Edits to a minibinder against Tribonema minus profilin

The target is profilin from Tribonema minus.

Target sequence: MSWDAYISTQLTASGVICQAAILGKADMQIYAQEGGFALYPSYQANVTKEDGTEGVETIDEVSEMLAFFTSGGTKMPKFGIRMNQVKYQLLKQAEGPLLYLKCSTGGACVAATNALVIVGIYKGAGNEAQTMQVHCNATVEALADYLRQSGW

Starting binder: MAPPAPPDPEAPALYLYRKIAKYYRKFARRHDIPDDSLRFILKILEKQPSGYDDPEMKELIREIREALEARERARRRRRRR

Nothing here is measured experimentally; all structures and binding effects are computational predictions.

The complex between the target and the L16V variant is predicted to bind more tightly than the starting design. In the binder's first helix, L16 lies against target Q10, A142 and L143. The shorter valine keeps A142 and meets T139, while binder P12 picks up L143, Y15 picks up A142, and D8 hydrogen-bonds to target Y6 through backbone. A smaller side chain may let its neighbours settle closer. This variant becomes the reference.

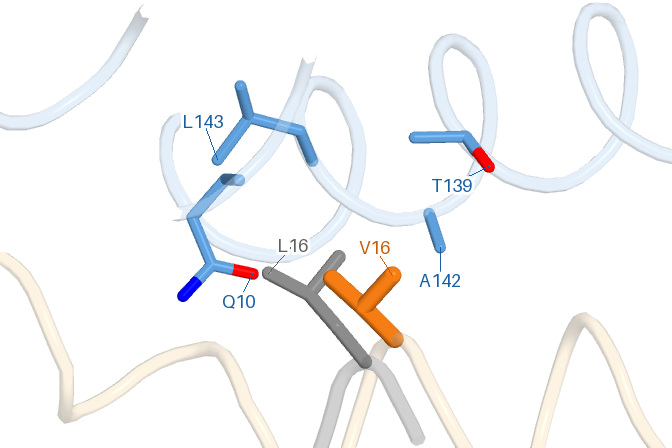
L16V with target Q10, T139, A142 and L143, showing the old side chain in gray, the new one in orange and target residues in blue. The close-ups each come from a single predicted structure, whose polar contacts are dashed; only those that persist from model to model count as bonds in the text.

The thing to know about P9E is that it weakens the predicted interaction. P9, in the binder's N-terminal loop, rests on target M1, A5 and Y6 and makes a backbone hydrogen bond to Q10. Glutamate trades these for a hydrogen bond and contact with target Y146, and binder P3 loses its hydrogen bond to target W3. Proline's rigid ring probably keeps the loop aligned. The edit is dropped.

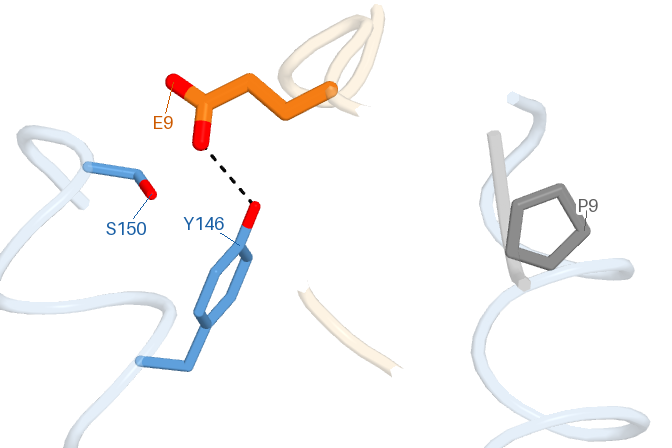
P9E with target Y146 and S150, the old binder overlaid on the new pose.

Predicted binding after Q48R is improved. Neither glutamine nor arginine makes steady contact with the target from this binder loop, so the contacts do not explain the gain. The reference now carries L16V and Q48R.

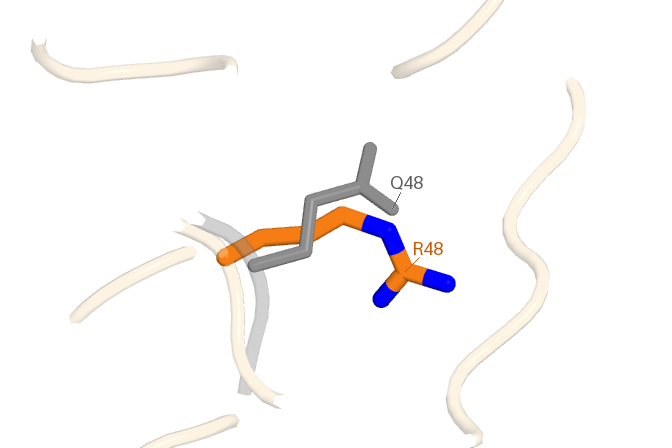
Q48R, with no target residue near enough to draw.

A13V is, by prediction, a large regression from the reference. Both residues only graze target Q10 from the first helix. Further along, binder K19 loses target A138, and Y24 moves its hydrogen bond from the backbone of target T131 to H135. Valine favors helices less than alanine does and may disturb this one, though the contacts give no clear cause. Alanine stays.

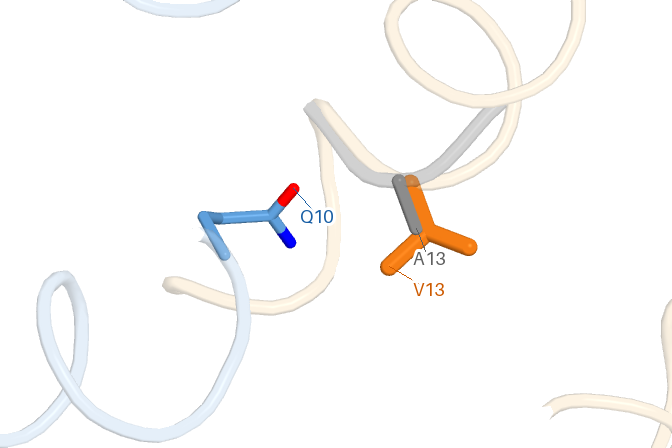
A13V beside target Q10.

With P12I, predicted binding worsens sharply. Near the start of the first helix, P12 nestles among target Y6, Q10, L143 and Y146. Isoleucine reaches only A142, the binder shifts on the target, and binder A2 and P3 leave target Y31. The compact ring seems to fit this partly aromatic site in a way the branched chain cannot. Proline is kept.

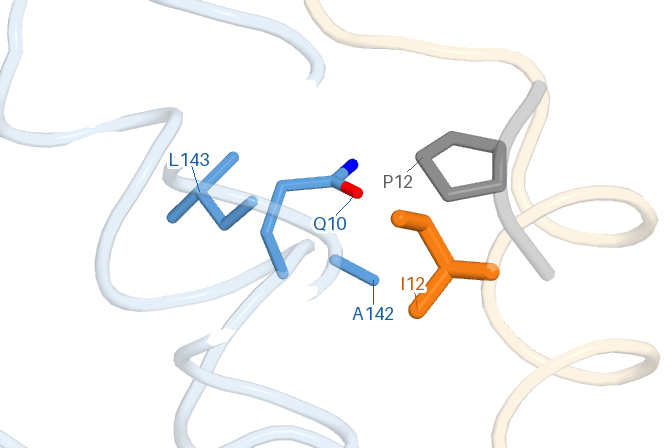
P12I with target Q10, A142 and L143, the old binder overlaid on the new pose.

E10R leaves predicted binding about unchanged. Binder E10 lies against target T9, whereas arginine just brushes Q10. Tolerance of a charge reversal suggests that this first-helix side chain contributes little. The reference keeps E10.

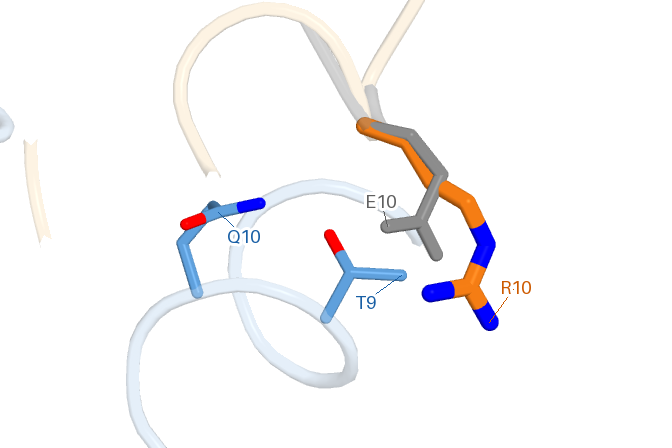
E10R with target T9 and Q10.

The variant combining M1V, A5Y and P12V is expected to bind far less tightly than the reference. The binder's first residue hardly touches the target in either form. Binder A5 pairs its backbone with that of target M1 and contacts M1, S2, W3 and Y6; tyrosine loses the hydrogen bond along with W3 and Y6. V12 keeps proline's partners except target L143. Crowding at position 5 and loss of the ring at 12 are both plausible causes, but cannot be separated. None of these edits is kept.

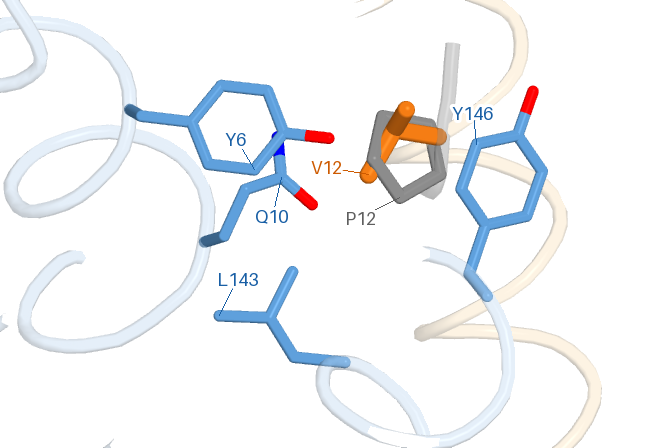
P12V with target Y6, Q10, L143 and Y146.

D8A greatly weakens the modelled interaction. D8 sits in the N-terminal loop, only lightly touching target M1 and Y6. Alanine takes over backbone pairing with target M1 and contacts S2, W3 and Y6, much as binder A5 does in the reference. Binder A5 and P6 move onto target Y31, which A2 and P3 leave. The loop appears to slip out of register, so aspartate may matter by keeping it in place. D8 stays.

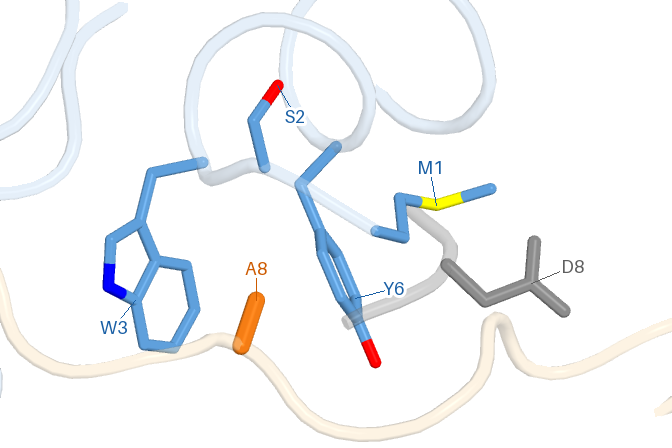
D8A with target M1, S2, W3 and Y6, the old binder overlaid on the new pose.

Computed binding after Y23W is much reduced. From the first helix, Y23 lies on target A138 and E141 and hydrogen-bonds to E141. Tryptophan contacts only V134, and neighbouring binder Y24 loses its hold on target T131. The larger ring lacks tyrosine's hydroxyl and probably fits poorly beside the glutamate. The edit is discarded.

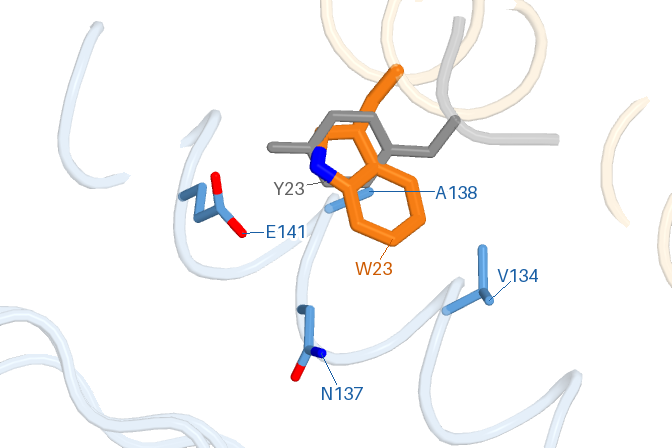
Y23W with target V134, N137, A138 and E141.

Y15D marks a large predicted step down from the reference. Y15, also in the first helix, covers target A142, D145 and Y146 and hydrogen-bonds to Q149. Aspartate retains only A142 and brings a negative charge close to D145. Lost aromatic packing and charge repulsion likely both contribute. Tyrosine stays.

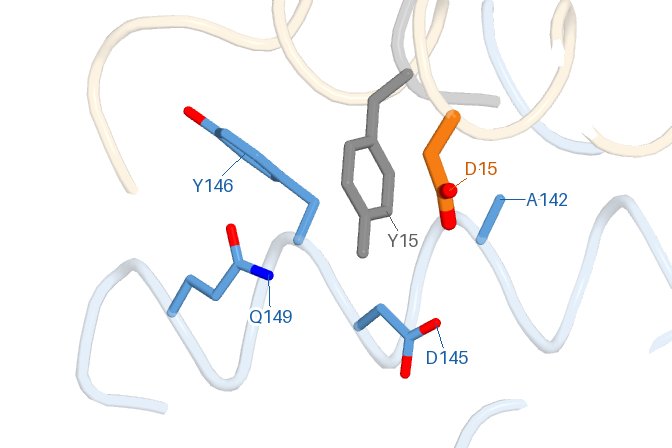
Y15D with target A142, D145, Y146 and Q149.

For I20R, the prediction is that binding worsens. Isoleucine in the first helix touches target A138. Arginine keeps that contact, adds H135 and hydrogen-bonds to T139, but binder K19 loses A138 and its salt bridge with target E141. The new contacts may not repay the cost of fitting a long, charged side chain between the helices. I20 is kept.

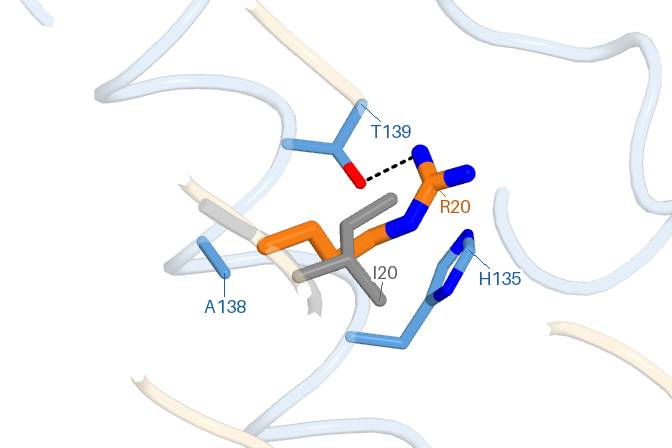
I20R with target H135, A138 and T139.

P4L has essentially no effect on predicted binding. Both proline and leucine only skim target M1, W3 and W152, which suggests that this loop position depends little on its ring. The reference is unchanged.

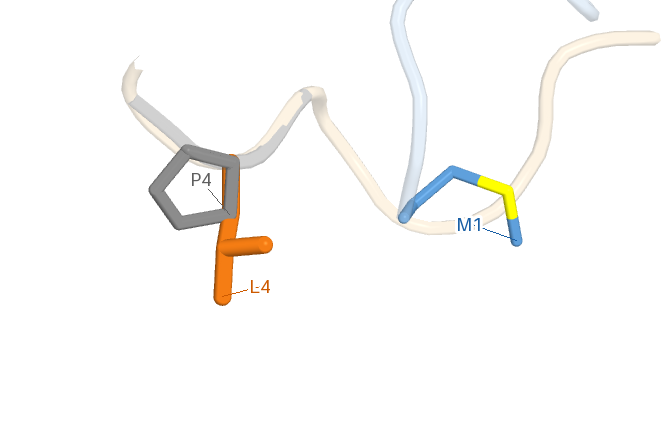
P4L beside target M1.

The P9F complex is predicted to be much weaker than the reference complex. Phenylalanine contacts target M1, Y6 and Q10 but loses A5 and the backbone hydrogen bonds to T9 and Q10. As with P9E, binder P4 replaces P3 in bonding to target W3. Since both an acidic and an aromatic replacement displace the loop, proline's backbone shape is the likely requirement. P9 stays.

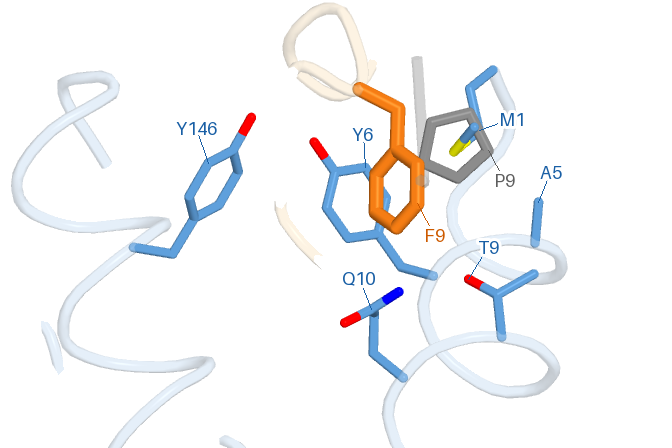
P9F with target M1, A5, Y6, T9, Q10 and Y146.

Together, K22E, Y24H and D54N strengthen the predicted interaction. Binder positions 22, in the first helix, and 54, in a loop, make no steady target contact before or after. Y24 lies on target T131, V134 and H135 and hydrogen-bonds to the T131 backbone; the smaller histidine keeps V134 and H135 and bonds to H135 instead. Binder I20, Y23 and I44 gain target H135, N137 and V16 respectively, while Y15 loses its bond to Q149 and K19 its salt bridge with E141. Histidine may permit a closer fit, but no edit can be credited alone. All three join the reference.

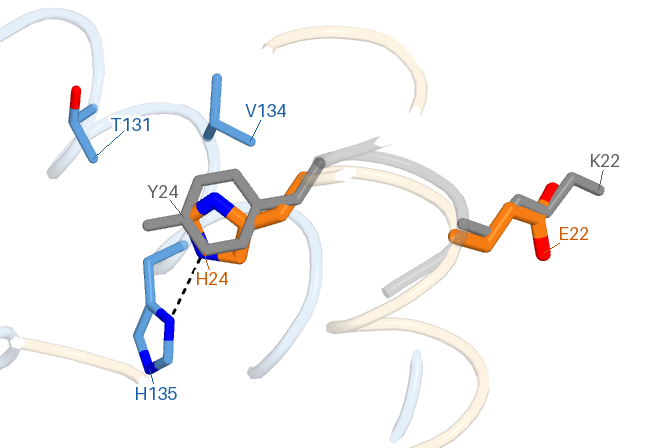
Y24H and K22E with target T131, V134 and H135.

Predicted binding after P3I, R30N and K47I is greatly reduced. Binder P3 contacts target Y31 and W152 and makes a backbone hydrogen bond to W3; isoleucine keeps only Y31, and binder A5 loses its pairing with target M1. In the loop after the first helix, N30 gives up arginine's faint contact with target Q130, while I47 in the second helix rests more fully on target S14 than lysine does. Disruption of the N-terminal loop is a plausible cause, though no edit is isolated. All are dropped.

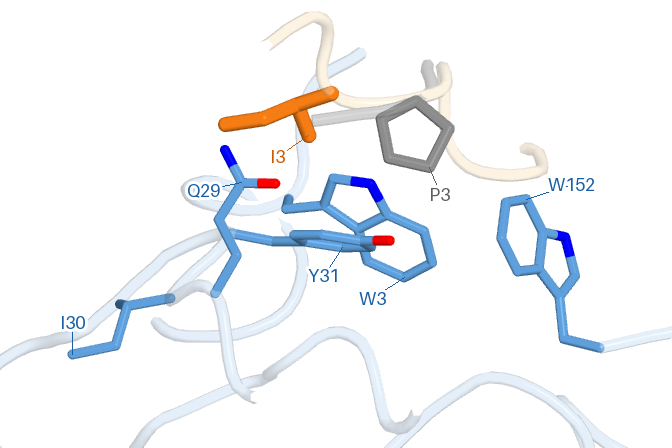
P3I with target W3, Q29, I30, Y31 and W152.

A5S, D8E and S37P together fall far below the reference in the prediction, and the complex cannot be modelled with confidence. In the reference, binder A5 pairs with the target M1 backbone, D8 hydrogen-bonds to target Y6 through backbone, and S37 in the second helix grazes target N127 and T131. The loop edits could upset its register and proline could distort the helix, but without a reliable structure these are guesses. The reference stands.

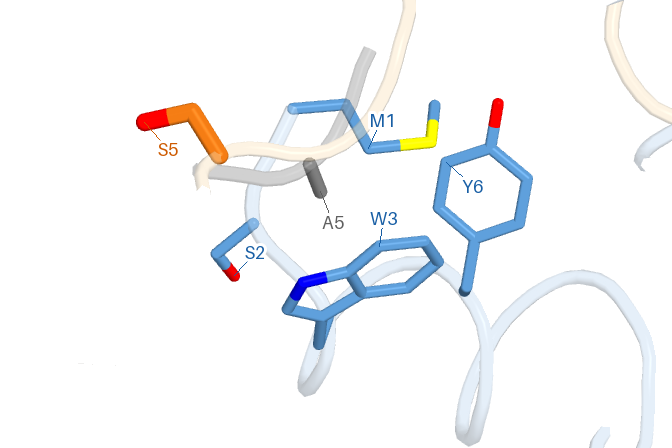
A5S with target M1, S2, W3 and Y6.

The best design carries L16V, K22E, Y24H, Q48R and D54N. It is predicted to bind far better than the starting design, with a confidently modelled interface.

Final binder: MAPPAPPDPEAPALYVYRKIAEYHRKFARRHDIPDDSLRFILKILEKRPSGYDNPEMKELIREIREALEARERARRRRRRR

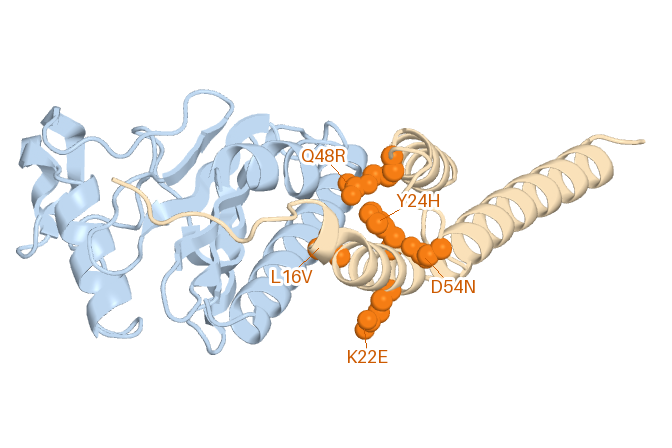
The whole final complex, with the target in pale blue, the binder in pale orange and side chains that differ from the start as orange spheres.

The predictions favor a proline-rich loop held in register across target M1, W3, Y6, Y31 and W152. They support keeping binder D8, P9 and P12, and less directly P3 and a small residue at 5. Positions 4 and 10 each tolerate the replacement tried.

Along the target's C-terminal helix, they favor compact nonpolar binder residues, V16 and I20, with alanine kept at 13. Tyrosine suits position 15, over target D145 and Y146, and position 23, where it bonds to E141. H24 against target H135 belongs to the best combination, and binder F27, F40 and I44, never varied, complete the interface around target T131, M132 and V16. The predictions argue against a negative charge beside target D145, arginine at binder position 20, tryptophan at 23, and edits that shift the loop, even when these bring new contacts.